The target is a cytochrome c from a Candidatus Rokubacteria bacterium. Proteins of this family use a bound heme to carry electrons.

Target sequence: MGIWLGLAASASAQGVGDGLDDGRKVFFAQGCYGCHRLGVAGTPIAHDLSHVGRKYSEADLARWLRDPVMQKPTAHMPRLALTEQEIRALAKYLASLR

The starting design is a helical minibinder of 89 residues: QNEKELIFIRNPRFALRFARLRFRQLRRNGTPEDIRHMLRHIKRMIRYIRKQMKGMSPKNQKEVRKIIREFRKVDRKLRRLLRRKKRQQ

Co-folded model of the target and the binder:
């Protein structure tokens, strides 16, 4: 028997918390550390996200997450398969990083 | 320490997934400039991964080398795509 609940659990960004915990979970689960540095963790190849909320609003970050190439044609970050709930949670989390 | 190595293998696996996804998007509607930017990104990523793997166990280095080979495949695909897109300009 397959692990159908496991797939649902991996999409656990169902908005139970205040949005910061959910966004932090999405950040890790979606692999953002694979290309980005956050504090002392991650990978220093793409933009450092440690203080990204100082530069961009939550709305700006949500727009970027929906389609980075539309915002910057030279972006090497792909459009990710994120749900709107995941985008909102992630944008709220990133905006809090001041 | 073993935790650091596990995270180091996890991170480049995600980066490879993103590189493959970006390649598919660039094939569809990328410009030569977009492709050149991605090639620079992949070069920087490979350089970083090779530096980070030096302190790993032989088993984990073997896994990382597999990931690097996959990045090189994406690089070759991007270079072929760049030639094709330049002809279309």
């Amino acid at each position: 028997m397959g692990i159908w609940l496991g797939l649902a659990a991996s999409a656990s960004a169902q908005g139970v918390g205040d949005g910061l915990d959910d966004g932090r979970k999405v950040f890790f689960a979606q692999g953002c550390y694979g290309c980005h540095r956050l504090g002392v963790a991650g990978t220093p190849i793409a933009h450092d996200l440690s203080h990204v909320g100082r530069k961009y609003s939550e709305a700006d970050l949500a727009r970027w997450l929906r389609d980075p190439v539309m915002q910057k044609p030279t972006a090497h970050m792909p459009r990710l398969a994120l749900t709107e709930q995941e985008i909102r949670a992630l944008a709220k989390y990133l905006a809090s990083l001041r | 320490q073993n935790e650091k190595e596990l995270i180091f293998i996890r991170n480049p696996r995600f980066a490879l997934r993103f590189a493959r996804l970006r390649f598919r998007q660039l094939r569809r509607n990328g410009t030569p400039e977009d492709i050149r930017h991605m090639l620079r990104h992949i070069k920087r990523m490979i350089r970083y991964i090779r530096k980070q793997m030096k302190g790993m166990s032989p088993k984990n280095q073997k896994e990382v080398r597999k990931i690097i080979r996959e990045f090189r495949k994406v690089d070759r695909k991007l270079r072929r795509l760049l030639r094709r897109k330049k002809r279309q300009q």

The site combines helical turns and loops. One part runs from Phe28 to Cys35 of the target, another is the loop from Gly42 to Ala46, and a third is the loop from Pro73 to Leu80. Binder helix 1 lies across the first and third parts, while helix 2 reaches Cys35, the Ile45 loop, Thr74 and His76. Every structure and outcome described here is computed, and none rests on a binding measurement.

Each variant is built from, and compared with, the working design, meaning the best one so far. Replacements are always in the binder.

## Variant 1: L21F and D34E

L21F and D34E together are predicted to diminish binding sharply. Binder Leu21, in helix 1, rests against target Pro78, while Asp34, in helix 2, only grazes target Pro73 and Thr74. Both new side chains are larger, but the variant has no reliable pose, and their effects cannot be separated here.

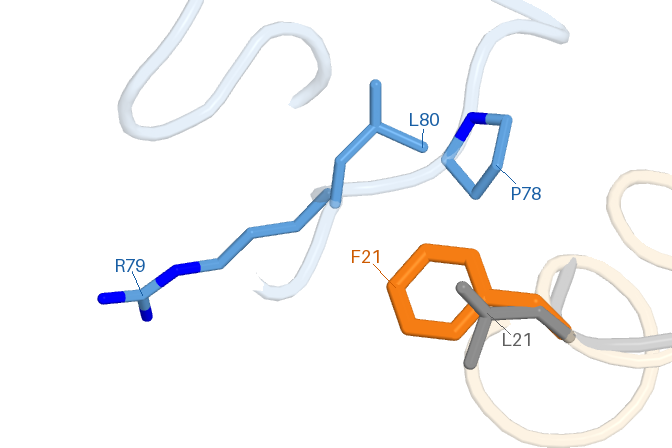
L21F, overlaid on the earlier pose near target Pro78, Arg79 and Leu80, with the old side chain gray, the new one orange and target residues blue. Throughout, dashed lines are the polar contacts of just the one model drawn; some don't hold up in repeat predictions, and the text doesn't count them.

## Variant 2: Y48H

Y48H gives a large predicted loss. Tyr48, in binder helix 2, lies along target Thr43, Pro44 and Ile45, and with histidine the binder's placement becomes uncertain. The smaller, more polar ring probably covers this loop less well.

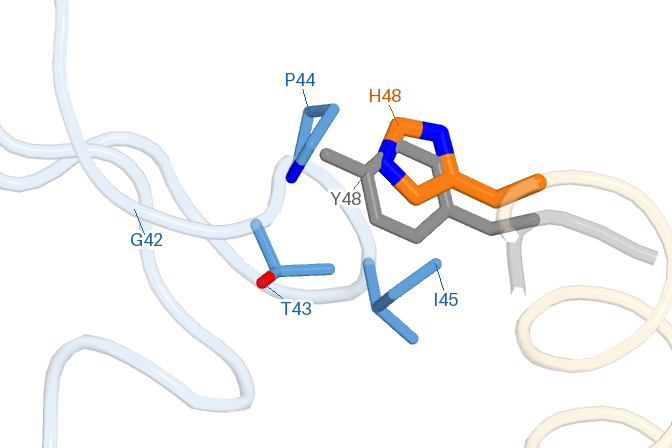
Y48H beside target Gly42, Thr43, Pro44 and Ile45.

## Variant 3: L21N

With L21N, predicted affinity decreases steeply. No dependable pose remains to replace the one in which binder Leu21 meets target Pro78. A proline ring offers a nonpolar surface, which a short polar amide is likely to match poorly.

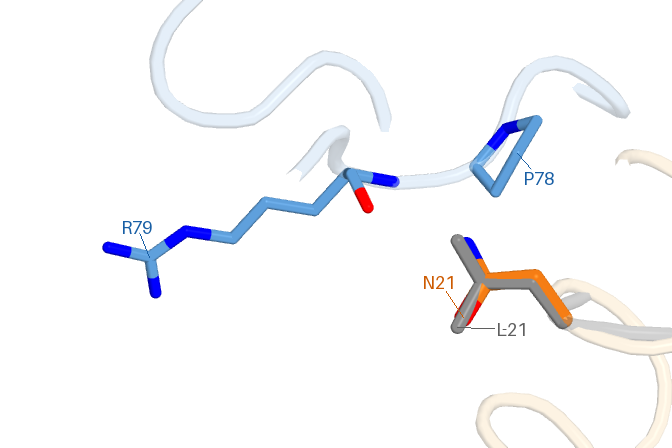
L21N, overlaid on the earlier pose near target Pro78 and Arg79.

## Variant 4: Q25M and H37F

The variant carrying Q25M and H37F ranks far worse. Binder Gln25 touches target Pro78 and hydrogen-bonds to the backbone of Arg79, and binder His37 leans on target Thr74. Methionine cannot reproduce the amide's hydrogen bonding, and phenylalanine removes the polarity of histidine. Either could matter, but the new pose is too uncertain to tell.

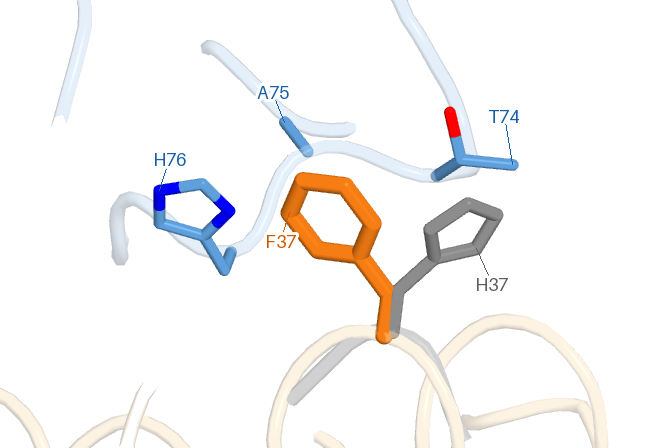
H37F, overlaid on the earlier pose near target Thr74, Ala75 and His76.

## Variant 5: H41W

H41W is predicted to diminish binding greatly. His41, in binder helix 2, sits against target His76, and the tryptophan variant finds no convincing pose. Its fused rings may be too bulky for the space between the target's loops.

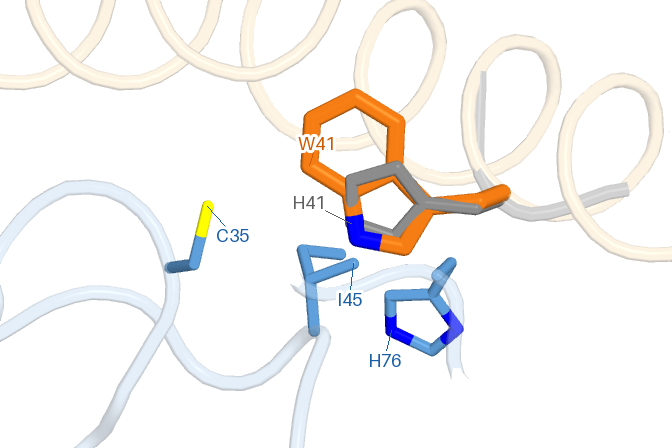
H41W, overlaid on the earlier pose near target Cys35, Ile45 and His76.

## Variant 6: H37S

H37S brings a predicted gain. Where binder His37 leans on target Thr74, Ser37 forms hydrogen bonds with target His76, involving both backbone and side chain. A small hydroxyl residue plausibly lets helix 2 fit closely enough to the loop for this polar pairing. H37S enters the working design.

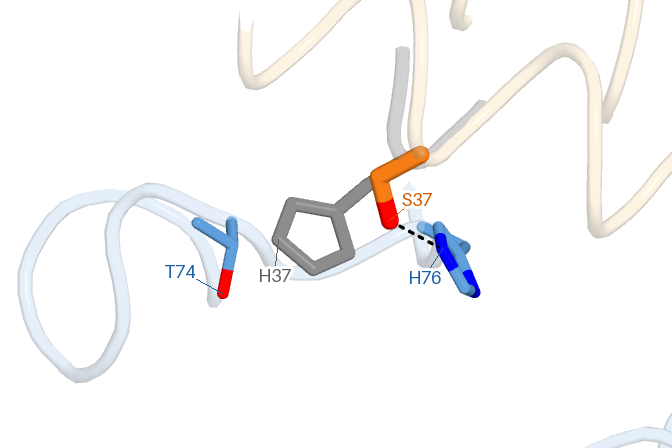
H37S beside target Thr74 and His76.

## Variant 7: L21F

L21F, made alone in the new working design, ranks far worse. Leucine's contact with target Pro78 gives way to an uncertain pose, so this replacement is harmful even without D34E. Since asparagine also fares badly, the position seems to need leucine's shape as well as its nonpolar character.

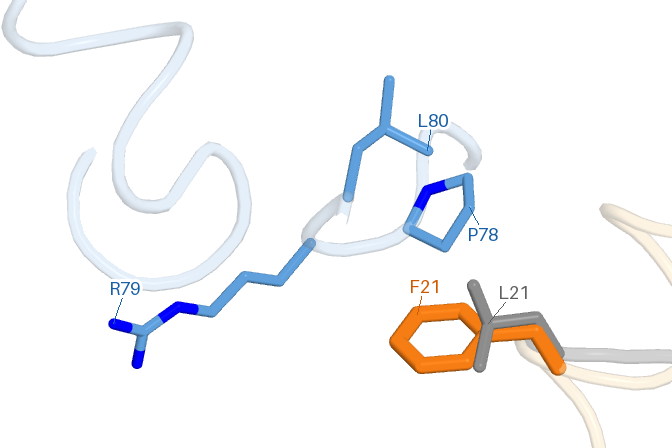
L21F, overlaid on the earlier pose near target Pro78, Arg79 and Leu80.

## Variant 8: M45I

Predicted affinity decreases markedly with M45I. Met45, in binder helix 2, reaches target Cys35, Thr43 and Ile45, whereas isoleucine leaves the complex poorly defined. Both residues are hydrophobic, but isoleucine is shorter and branches near the backbone, so methionine's flexible reach may be what matters.

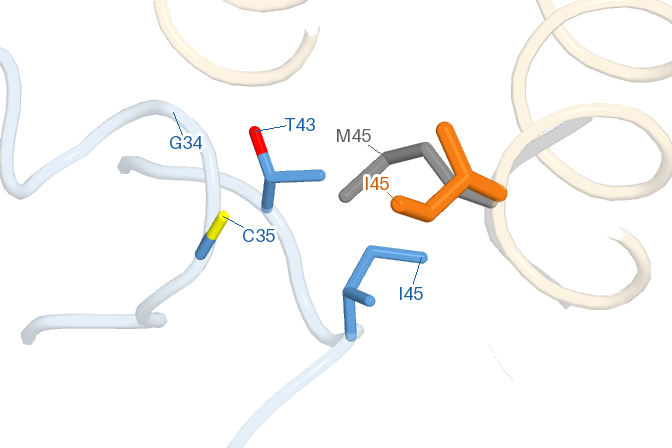
M45I beside target Gly34, Cys35, Thr43 and Ile45.

## Variant 9: D34Y and H41S

Combining D34Y with H41S produces a large predicted loss. Binder Asp34 is at the fringe of target Pro73 and Thr74, and binder His41 rests on target His76. Tyrosine could crowd the loop, or serine could leave a gap where the ring was. With no trustworthy pose, neither explanation can be singled out.

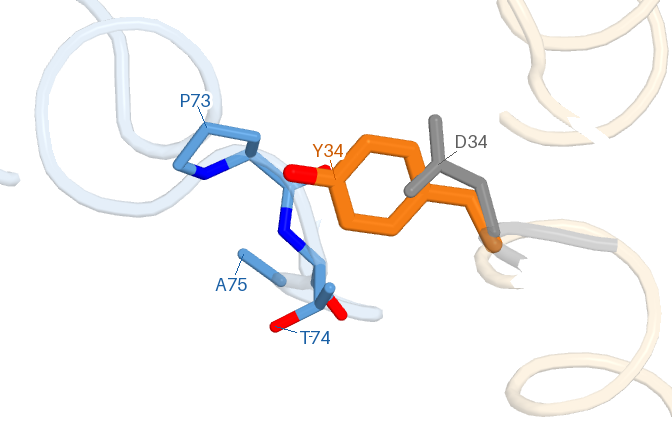
D34Y, overlaid on the earlier pose near target Pro73, Thr74 and Ala75.

## Variant 10: R44K

R44K leaves predicted binding about the same. In the current working design, binder Arg44 only brushes target Ile45 and His76, while Lys44 settles against Ile45. Both are long and positively charged, which may make them interchangeable here. The working design keeps arginine.

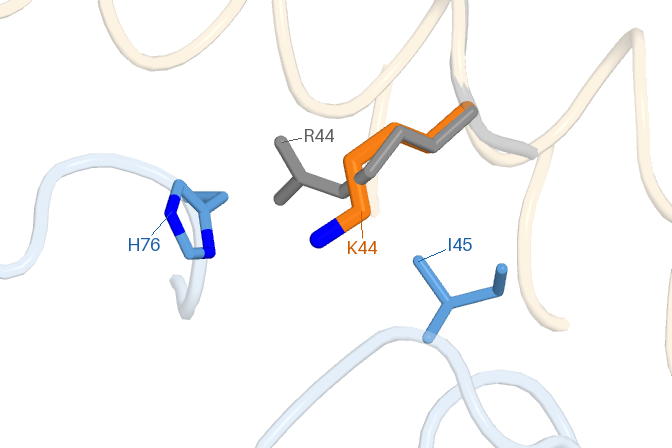
R44K beside target Ile45 and His76.

## Variant 11: L21Q and M45A

L21Q with M45A ranks far worse. Binder residue 21 leaves target Pro78 and only skims His76, while Ala45 keeps target Ile45 but loses Cys35 and Thr43.

The whole binder shifts. Its Ile7, Phe14 and Ala15 pick up target Phe28, Gly34 and Thr43, respectively, while Arg10 comes off Phe28, Phe14 off Gln30 and Phe18 off Gly31. Weakening a nonpolar contact on each helix may let the binder slide, though the share of each replacement is unknown.

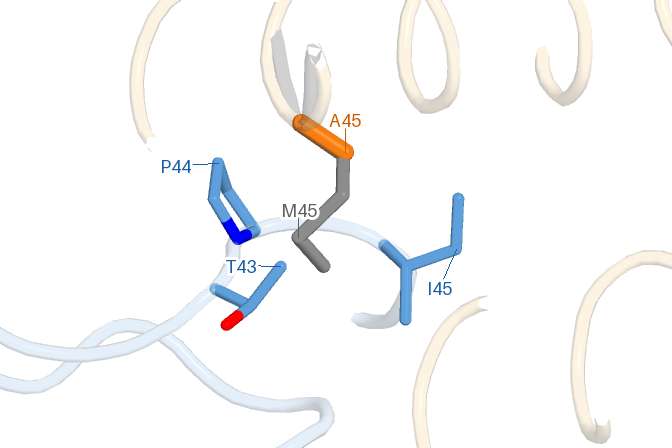
M45A near target Thr43, Pro44 and Ile45, with the old binder overlaid on the new pose.

## Variant 12: H41F

H41F is predicted to boost binding. Binder His41 contacts only target His76, but Phe41 also reaches Cys35, Ile45 and Ala46. Binder Arg22 gains a hydrogen bond to the backbone of target Pro73 as well.

These new neighbors of the ring are largely nonpolar, which probably suits phenylalanine better than histidine. The earlier tryptophan result suggests a size limit, although that variant still had His37. H41F joins H37S in the working design.

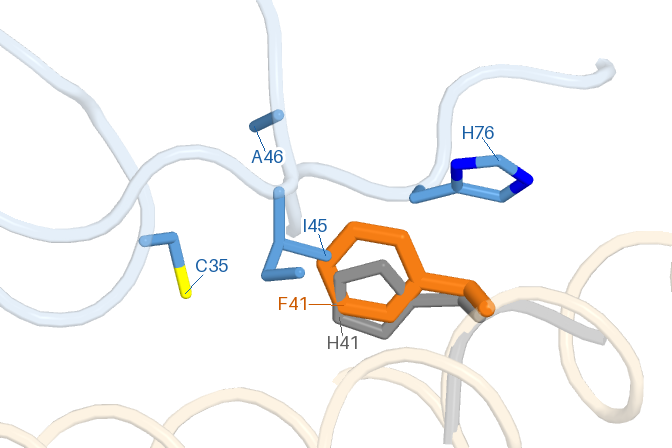
H41F among target Cys35, Ile45, Ala46 and His76.

## Variant 13: F18T and R44G

With F18T and R44G, predicted affinity decreases substantially. Binder Phe18 spans target Gly31, Pro78 and Leu80, whereas Thr18 retains only Pro78. Binder Arg44 by now lies against target Ile45 and hydrogen-bonds to its backbone, but Gly44 hardly reaches it.

Binder Phe41 also loses target Ala46, and Met45 loses Cys35. A new hydrogen bond from binder Arg17 to the backbone of target Gln30 does not appear to compensate. Both replacements strip away contact surface, and glycine may also loosen the helix, so either could contribute.

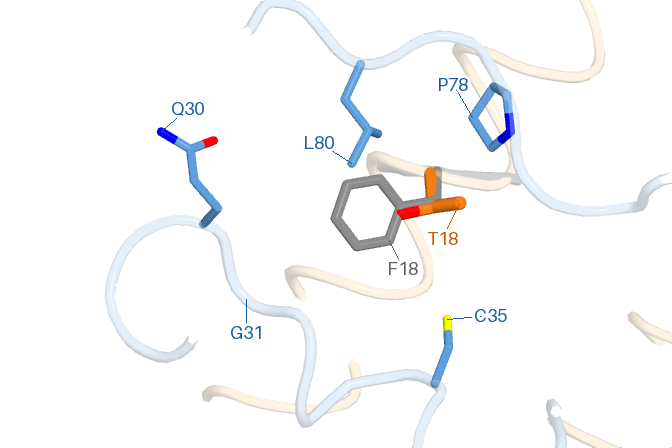
F18T near target Gln30, Gly31, Cys35, Pro78 and Leu80.

## Variant 14: R22K

R22K results in a large predicted loss. Arg22, in binder helix 1, lies against target His76 and Pro78 and hydrogen-bonds to the backbone of Pro73 and Ala75. Lysine keeps the charge but lacks arginine's broad hydrogen-bonding head. The variant has no reliable pose, so whether that difference is responsible remains open.

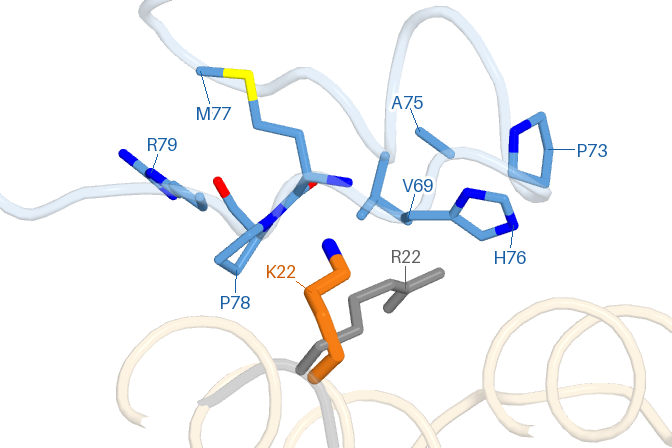
R22K, overlaid on the earlier pose near target Pro73, Ala75, His76 and Pro78.

## Variant 15: F14K

F14K is predicted to diminish binding severely. Binder Phe14 covers target Gln30 and Gly31, while Lys14 touches Gly31 and Tyr33. Nearby, binder Arg10 moves to Tyr33, giving up its packing and backbone hydrogen bond at target Phe28, and binder Asn11 loses Gly34. A flat ring can lie closely over glycine's exposed backbone, and a flexible charged chain probably holds this end of helix 1 less well.

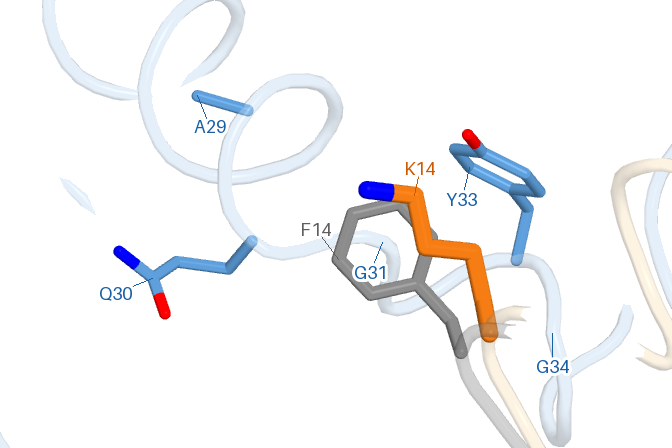
F14K near target Gln30, Gly31, Tyr33 and Gly34.

## Variant 16: R22K and M38Q

R22K together with M38Q ranks better. Binder Lys22 keeps arginine's contacts with target His76 and Pro78 and the hydrogen bond to the Ala75 backbone, but drops the one to Pro73. In helix 2, Met38 rests on target His76, whereas Gln38 scarcely meets it. Binder Gln25 adds packing against target Arg79.

Since R22K alone ranks far worse in the same background, M38Q makes the difference when lysine is present. The contacts do not explain why, and M38Q is untested by itself. Both replacements are carried forward.

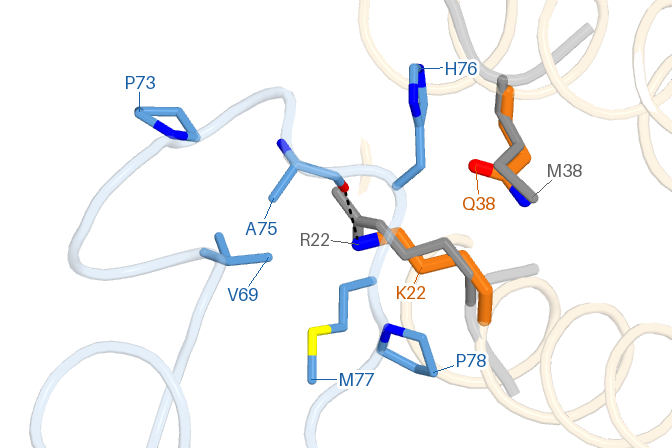
R22K and M38Q near target Pro73, Ala75, His76 and Pro78.

## The final design

The best design overall carries R22K, H37S, M38Q and H41F. It ranks far better than the starting design, and its interface is predicted with confidence.

Final sequence: QNEKELIFIRNPRFALRFARLKFRQLRRNGTPEDIRSQLRFIKRMIRYIRKQMKGMSPKNQKEVRKIIREFRKVDRKLRRLLRRKKRQQ

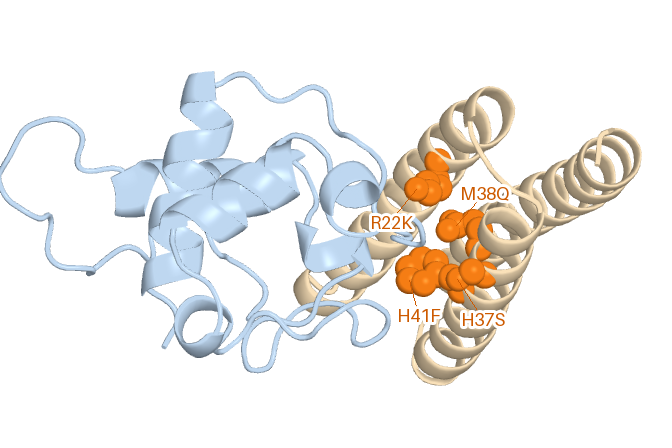
The final complex, with the target pale blue, the binder pale orange and the side chains that differ from the start shown as orange spheres.

## What this target wants

On binder helix 1, the predictions favor an aromatic ring at position 14, over target Gln30 and Gly31, and leucine at 21, against target Pro78. Binder Phe18, which bridges target Gly31, Pro78 and Leu80, also looks worth keeping, though it is changed only in a pair. Binder Arg10 and Gln25 supply hydrogen bonds to the target backbone at Phe28 and Arg79. Position 22 reaches the Ala75 backbone with a long basic side chain, either arginine or, when accompanied by Gln38, lysine.

On helix 2, the predictions favor a small polar serine at 37 to pair with target His76, and phenylalanine at 41 between target His76, Ile45 and Ala46. Flexible methionine at 45 and tyrosine at 48 cover the target's Thr43 to Ile45 loop. Position 44 accepts arginine or lysine in the background tested.

The predictions argue against lysine at 14, phenylalanine or asparagine at 21, tryptophan at 41, isoleucine at 45, histidine at 48, and R22K on its own. Even chemically similar replacements can carry large predicted losses here, so side-chain shape and neighboring residues deserve as much attention as charge or hydrophobicity.